# Nanobody replacements against archaeal elongation factor 1-beta

The surface covered by this nanobody lay across two loops and the neighbouring strands of archaeal elongation factor 1-beta. It combined hydrophobic side chains with polar groups and accessible backbone.

Target sequence, possibly a single domain of the protein: MGQVLLTFEIMPNGLEVDLDTMRKGVETKISGFCKIEQVEIKPIAFGLKALMMNIVVEDEEGMMDRVEAEIGSVEGVQSARVFALNKI

Starting nanobody (VHH), 116 residues: QVQLQESGGGLVQAGGSLRLSCAASGNIDSNYVMGWYRQAPGKEREFVAGIFNGSTKYADSVKGRFTISRDNAKNTVYLQMNSLKPEDTAVYYCAAFHILTGQIYWGQGTQVTVSS

Folding the sequences together gives this model.
């Protein structure tokens, strides 16, 4: 049926993780099957910052779990979770 | 639930040292960022130091003088404060932030006073 826009909140596994390097690692992992629309840095607390990524994927069963797993495998990532979901 | 209790504050002369402790109740797992903030009279609460998975970060005003560390077996975070200055005078607060839930917990605060 169509596509979904996923907003991921991606948390680094340390306070000194280079978010630009982590972002590039995520992009390398997922650009083959996702379209990355927007990336922003969100301050959290204690100097910790998160990547917020808007990602378009096909609305297929298991695709969201696949994207989460691929992002979670990137060096420097502690967690990746869907922050928002919009069908488009 | 997490409860935090600071200790180790007090009065010290400039150039001196203090070690603050923050004991946490309950199990603090790998999803908690722990740290210290401080608030001087008439000023906003400001970040001092944080620790997450062995990684540390410091406010510029304390780099090279303060050291944060964590003993997971004792559920305790420490702030070693060396070369203290009168401008370090503040109430020091321990805080814990859970990265998955967004919960933040604060201690009651401990007073540090640095005399000239």
């Amino acid at each position: 049926m169509g596509q979904v826009l996923l907003t991921f909140e991606i948390m680094p596994n340390g306070l000194e993780v280079d978010l630009d390097t982590m972002r590039k690692g995520v992009e390398t992992k997922i650009s083959g099957f996702c379209k990355i629309e927007q990336v922003e840095i969100k301050p959290i607390a204690f100097g910790l910052k998160a990547l917020m990524m808007n990602i378009v994927v096909e609305d297929e069963e298991g695709m969201m779990d696949r994207v989460e797993a691929e992002i979670g495998s990137v060096e420097g990532v502690q967690s990746a979770r869907v922050f928002a979901l919009n069908k488009i | 639930q997490v409860q935090l209790q600071e200790s180790g504050g007090g009065l010290v002369q400039a150039g001196g040292s203090l070690r603050l402790s923050c004991a946490a109740s309950g199990n603090i797992d790998s999803n908690y960022v722990m740290g210290w903030y401080r608030q001087a009279p008439g000023k906003e609460r400001e970040f001092v130091a944080g620790i997450f998975n062995g990684s540390t970060k410091y406010a510029d005003s304390v780099k090279g003088r303060f050291t944060i560390s964590r003993d997971n077996a004792k559920n305790t975070v420490y702030l070693q404060m060396n070369s203290l200055k009168p401008e370090d005078t503040a109430v020091y607060y321990c805080a814990a932030f859970h990265i998955l839930t967004g919960q933040i917990y604060w201690g009651q605060g401990t007073q540090v006073t640095v005399s000239s």

All structures and effects on binding were computed with a model, and none was measured. Numbering runs sequentially along each chain and follows no antibody scheme.

One target loop carried N13, G14, L15 and E16, and the other F46 and G47. The target's strands contributed M11, P12, I44, A45, L48, Q78, S79 and R81. Each mutant was made from, and compared with, the best design so far, called the parent. Below, target residues are marked as such, and all others belong to the nanobody.

## T56Y

T56 in CDR2 only grazed target L15 and E16. With tyrosine there, predicted binding was about the same, and the parent was kept. The ring made equally little contact, suggesting that this position lay too near the edge of the interface for extra bulk to help.

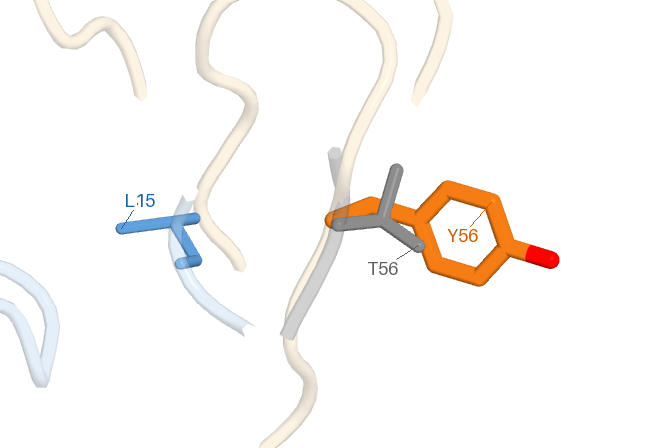
T56Y beside target L15, with the old side chain in gray, the new one in orange and the target's residues in blue. Only one of the repeated predictions is pictured each time, with dashes for its possible hydrogen bonds; some don't hold up in repeat predictions, and the text doesn't count them.

## S30T and S55I

S30 in CDR1 hydrogen-bonded through its backbone to target Q78. S55 in CDR2 rested against target G14 and hydrogen-bonded to the backbone of target L15 and E16. The double mutant was far less likely to bind, by the model, and was dropped. It could not be placed on the target with confidence. Isoleucine lacks serine's hydroxyl and may have fitted the loop poorly, but the effects of the two replacements could not be separated.

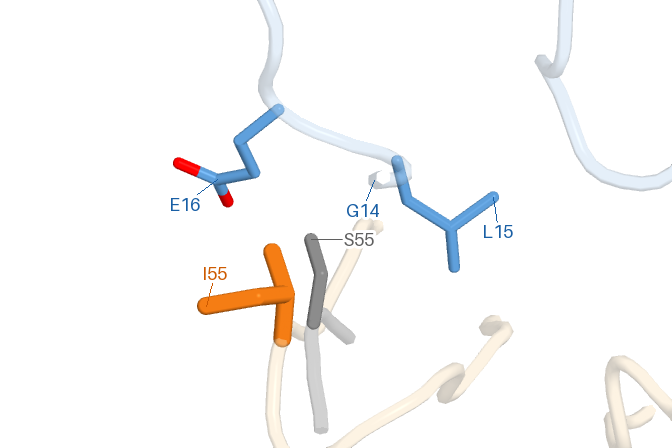
S55I with target G14, L15 and E16.

## I99F

I99 in CDR3 lay against target M11 and Q78. Phenylalanine was predicted to bind more weakly and was not kept. The ring touched the same residues, but N53 lost its hydrogen bond to target Q78. A broad, rigid side chain may have disturbed the polar contacts around that glutamine.

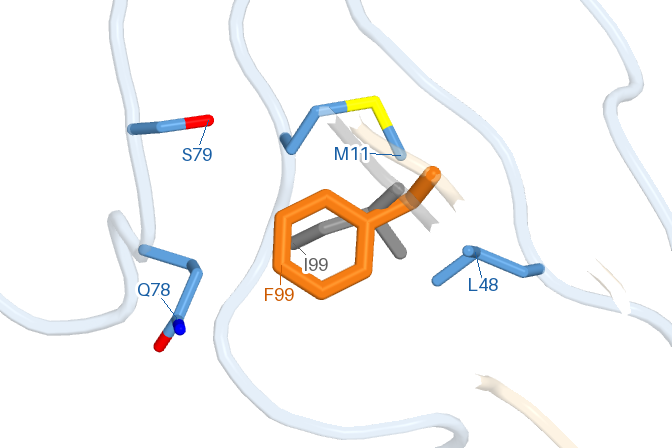
I99F among target M11, L48, Q78 and S79.

## S55W

This replacement changed only S55, the serine that met the backbone of the target's G14–E16 loop. Predicted binding became much weaker, and the parent stayed. No reliable binding geometry emerged. The indole was probably too large for a place where a small hydroxyl had approached the main chain closely.

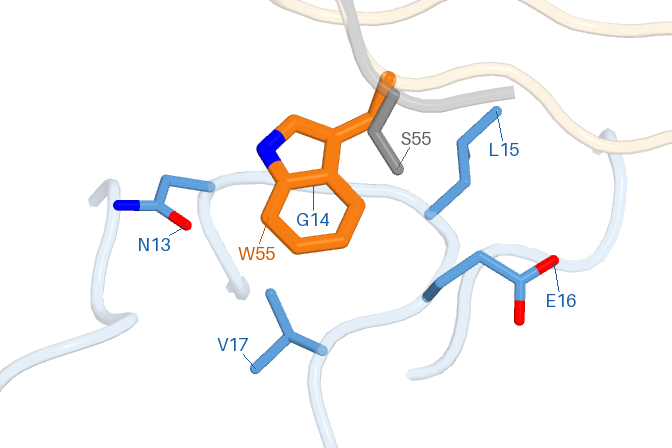
S55W alongside target N13, G14, L15, E16 and V17.

## I104M

I104 in CDR3 had no consistent contact with the target. The methionine mutant was predicted to bind more tightly and became the parent. M104 reached target F46, joining V33, Y37, F47, A95 and F97 around that ring. Methionine is longer than isoleucine and unbranched, which probably let it bend toward the aromatic surface.

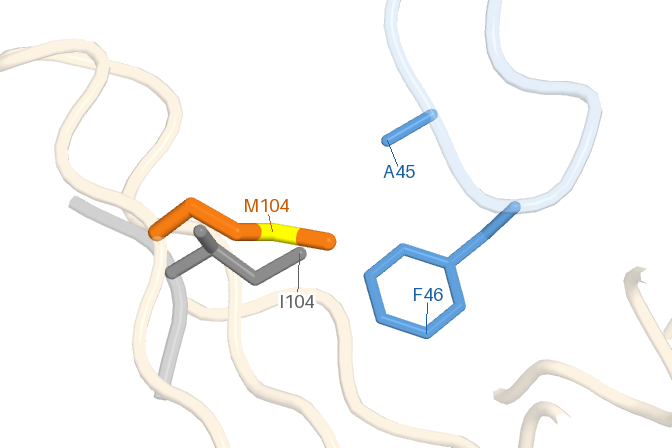
I104M near target A45 and F46.

## S55Y

In the new parent, S55 touched target G14 and hydrogen-bonded to the backbone of target L15. The model made the tyrosine mutant far less likely to bind, so serine stayed. Y55 still met target G14, but the hydrogen bond was gone. Tyrosine also has a hydroxyl, but its ring probably held that group too far out to stand in for serine's.

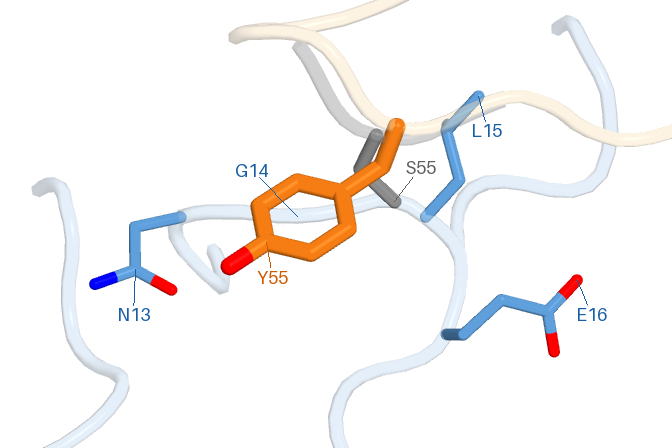
S55Y next to target N13, G14, L15 and E16.

## G50T and S55Q

G50 in CDR2 made only glancing contact with target L15 and F46, while S55 met target G14 and the L15 backbone. Together, the replacements weakened predicted binding, and neither was kept.

Locally, the new residues looked useful. T50 pressed against target L15 and F46, and Q55 touched target G14 and L15 and hydrogen-bonded to the backbone of target L15 and E16. However, F52 lost contact with target Q78, and K57 with target L15 and G47. The added bulk may have shifted CDR2, although either replacement could have been responsible.

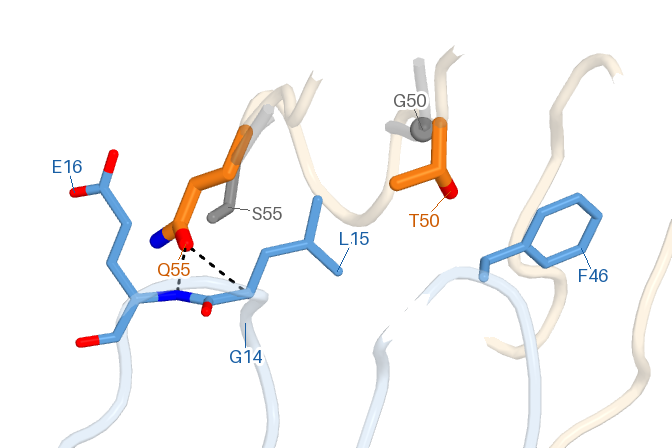
S55Q and G50T with target G14, L15, E16 and F46.

## S55A and I99Y

This mutant removed the S55 hydroxyl beside target G14 and L15, and put tyrosine in place of I99, which contacted target M11 and Q78. It was predicted to bind much more weakly and was discarded. The model found no dependable arrangement of the complex. Both a missing hydrogen bond at 55 and a ring at 99 were plausible causes, and this mutant could not distinguish them.

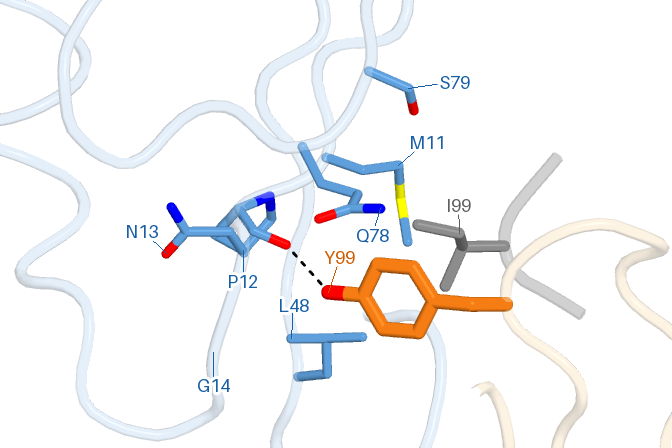
I99Y amid target M11, P12, N13, G14, L48, Q78 and S79.

## F97L and T101S

Both positions were in CDR3, where F97 lay against target I44 and F46 and T101 made no lasting target contact. By the model, the pair was more likely to bind, and both replacements were carried forward. L97 kept the contacts with target I44 and F46, S101 stayed clear of the target, and M104 now also reached target A45. The smaller leucine may have let the loop settle closer, but an indirect contribution from S101 could not be excluded.

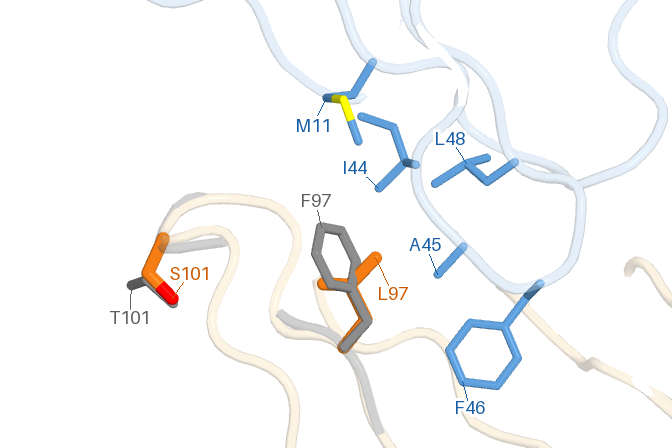
F97L and T101S with target M11, I44, A45, F46 and L48.

## A95N

A95, at the base of CDR3, sat against target F46. Asparagine made predicted binding far weaker and was rejected. N95 still touched the ring, but M104 lost contact with target A45 and F46. The larger, polar side chain probably crowded a hydrophobic cluster that had room for little more than a methyl group.

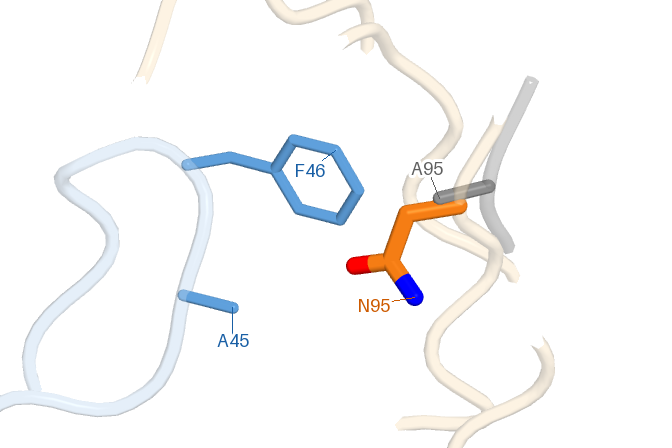
A95N beside target A45 and F46.

## I99H

Histidine replaced the isoleucine that contacted target M11 and Q78. This mutant was much less likely to bind, according to the model, and the parent was retained. H99 touched the same residues, yet the S30 backbone and N31 both lost their hydrogen bonds to target Q78. As with phenylalanine, a ring here appeared to unsettle the glutamine's other partners.

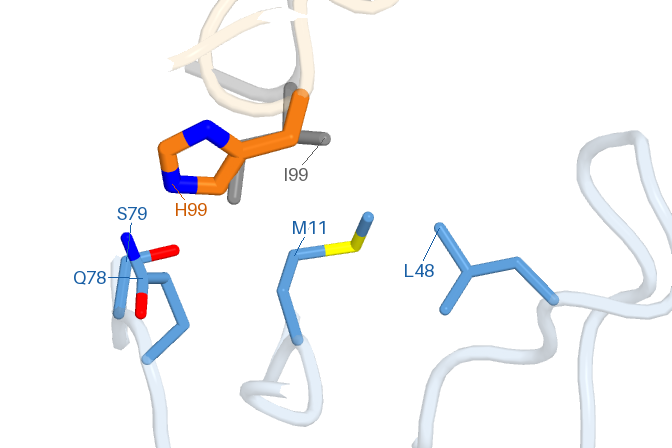
I99H with target M11, L48, Q78 and S79.

## I99T

Threonine was also tried in place of I99, against target M11 and Q78. It left predicted binding essentially unchanged, and isoleucine stayed. T99 kept the contact with target M11, no longer leaned on target Q78, and formed a hydrogen bond from its backbone to target S79. That trade may have been about even. Both side chains are compact and branch at the beta carbon, so shape seemed to matter more than hydrophobicity.

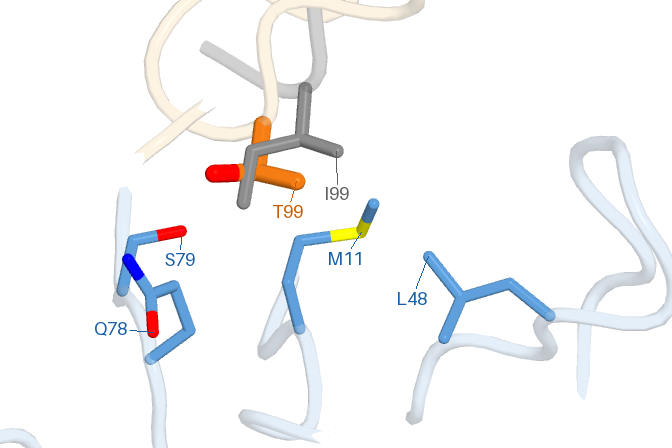
I99T among target M11, L48, Q78 and S79.

## N53Q

N53 in CDR2 hydrogen-bonded to the backbone of target N13 and to target Q78. The glutamine mutant was predicted to bind more weakly and was set aside. Q53 only brushed those residues, and the bond between the S30 backbone and target Q78 also disappeared. The amide was preserved, but an extra methylene probably moved it out of register with its partners.

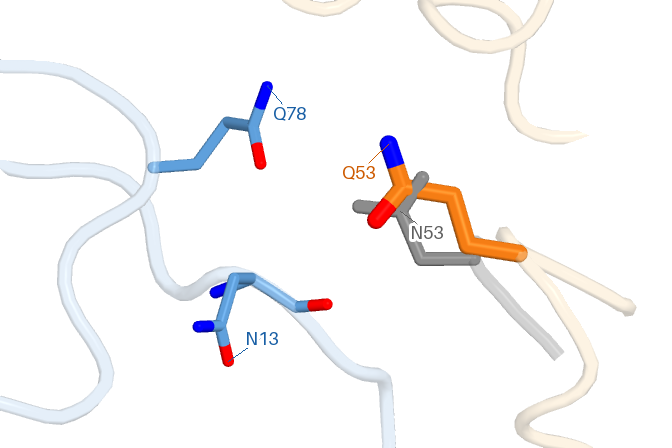
N53Q with target N13 and Q78.

## N53D and A95L

N53 bridged target N13 and Q78, and A95 touched target F46. Replacing both made binding far less likely in the model, and the parent stood. D53 had no stable target contact, and the S30 backbone lost target Q78. L95 still met target F46, but M104 lost target A45 and F46.

These losses echoed those of N53Q and A95N. Aspartate lacks the amide's hydrogen-bond donor, and leucine may have crowded the cluster despite being hydrophobic. The share of each in the outcome remained unknown.

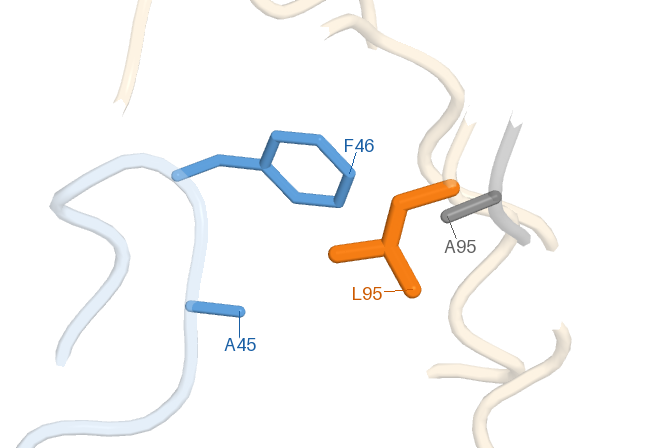
A95L next to target A45 and F46.

## S30N

S30 engaged target Q78 through its backbone. Asparagine was predicted to bind about as tightly, so the parent was unchanged. N30 made the same hydrogen bond, and the use of main-chain atoms probably explained why the side chain mattered little here.

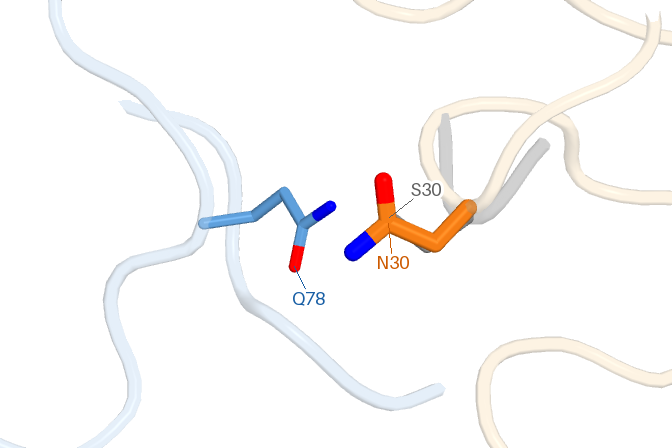
S30N near target Q78.

## M104W

M104 lay against target A45 and F46. With tryptophan, the model predicted weaker binding, and methionine was kept. W104 held the same contacts, but L97 lost target F46. The position seemed to reward flexible reach, whereas a rigid indole may have displaced a neighbour from the ring.

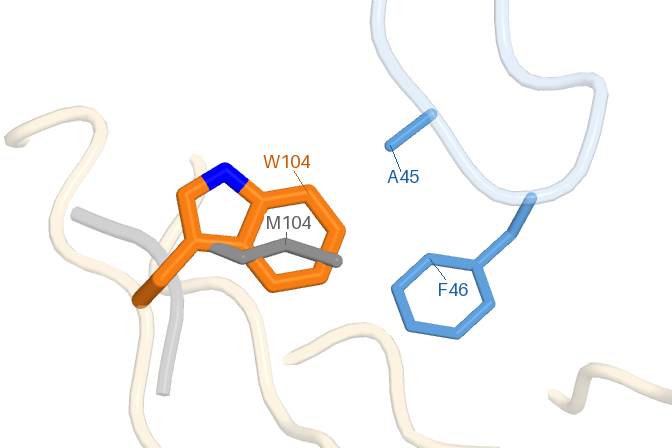
M104W beside target A45 and F46.

## V33L

V33 in CDR1 contacted target F46. The leucine mutant was predicted to bind far more weakly and was not taken further. L33 reached target L15 and L48 as well as F46, but L97 lost target F46 and M104 lost target A45. The longer side chain probably gained its own contacts at the expense of the fit of CDR3.

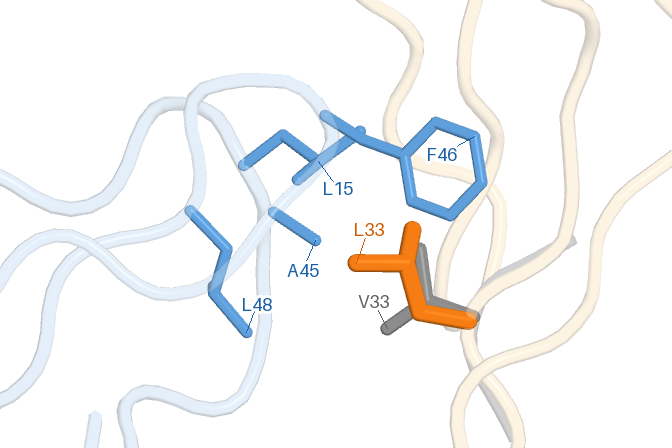
V33L with target L15, A45, F46 and L48.

## M34L

M34 in CDR1 made only marginal contact with target F46. Leucine led to tighter predicted binding, and this mutant became the parent. L34 was just as peripheral, so the contacts did not explain the gain. This position usually points into the nanobody core, where leucine might have steadied the neighbouring binding residues.

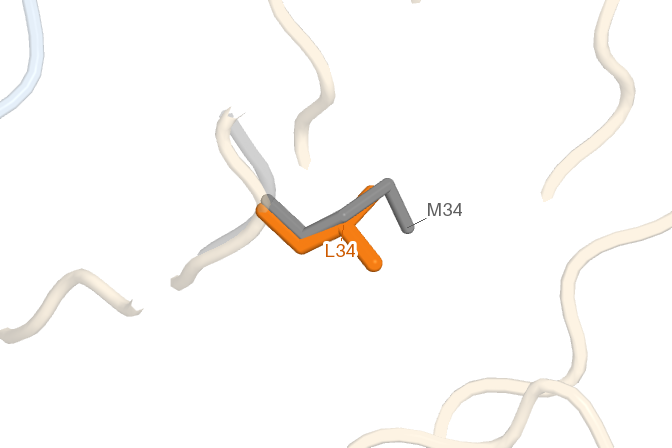
Close-up of M34L, with no target residue near enough to be drawn.

## The final design

The best design overall carried M34L, F97L, T101S and I104M. It was predicted to bind far more tightly than the starting nanobody, although the modelled interface was only moderately confident.

Final sequence: QVQLQESGGGLVQAGGSLRLSCAASGNIDSNYVLGWYRQAPGKEREFVAGIFNGSTKYADSVKGRFTISRDNAKNTVYLQMNSLKPEDTAVYYCAALHILSGQMYWGQGTQVTVSS

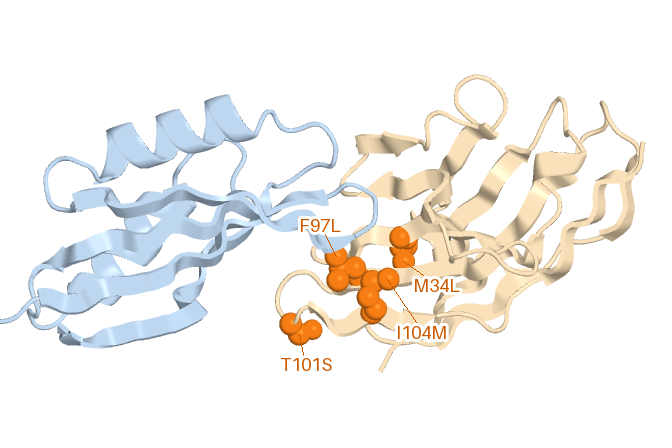
The whole final complex, with the target in pale blue, the nanobody in pale orange and the side chains that differ from the start as orange spheres.

## What this target wants from a binder

The predictions favored a close hydrophobic fit around target F46, supplied by V33, Y37, F47, A95, L97 and M104, with Y37 also hydrogen-bonding to its backbone. Small side chains suited 33 and 95, and flexible methionine suited 104. Leucine at 97, which also covered target I44, was favored together with S101. Behind the interface, leucine was preferred at 34.

Along the target's N13–E16 loop, the predictions favored serine at 55 and asparagine at 53, both well placed to bond to backbone. F52 and K57 also covered this loop, but were never varied. Target Q78 was held by N53, N31 and the backbone of position 30, which accepted serine or asparagine. Next to it, position 99 called for a compact, branched residue, isoleucine or threonine, against target M11.

The predictions argued against rings at 55 and 99, a longer amide at 53, and added bulk at 33, 95 or 104. Larger side chains often kept or extended their own contacts while their neighbours lost theirs, so the model favored replacements that left the fit around target F46 and Q78 intact.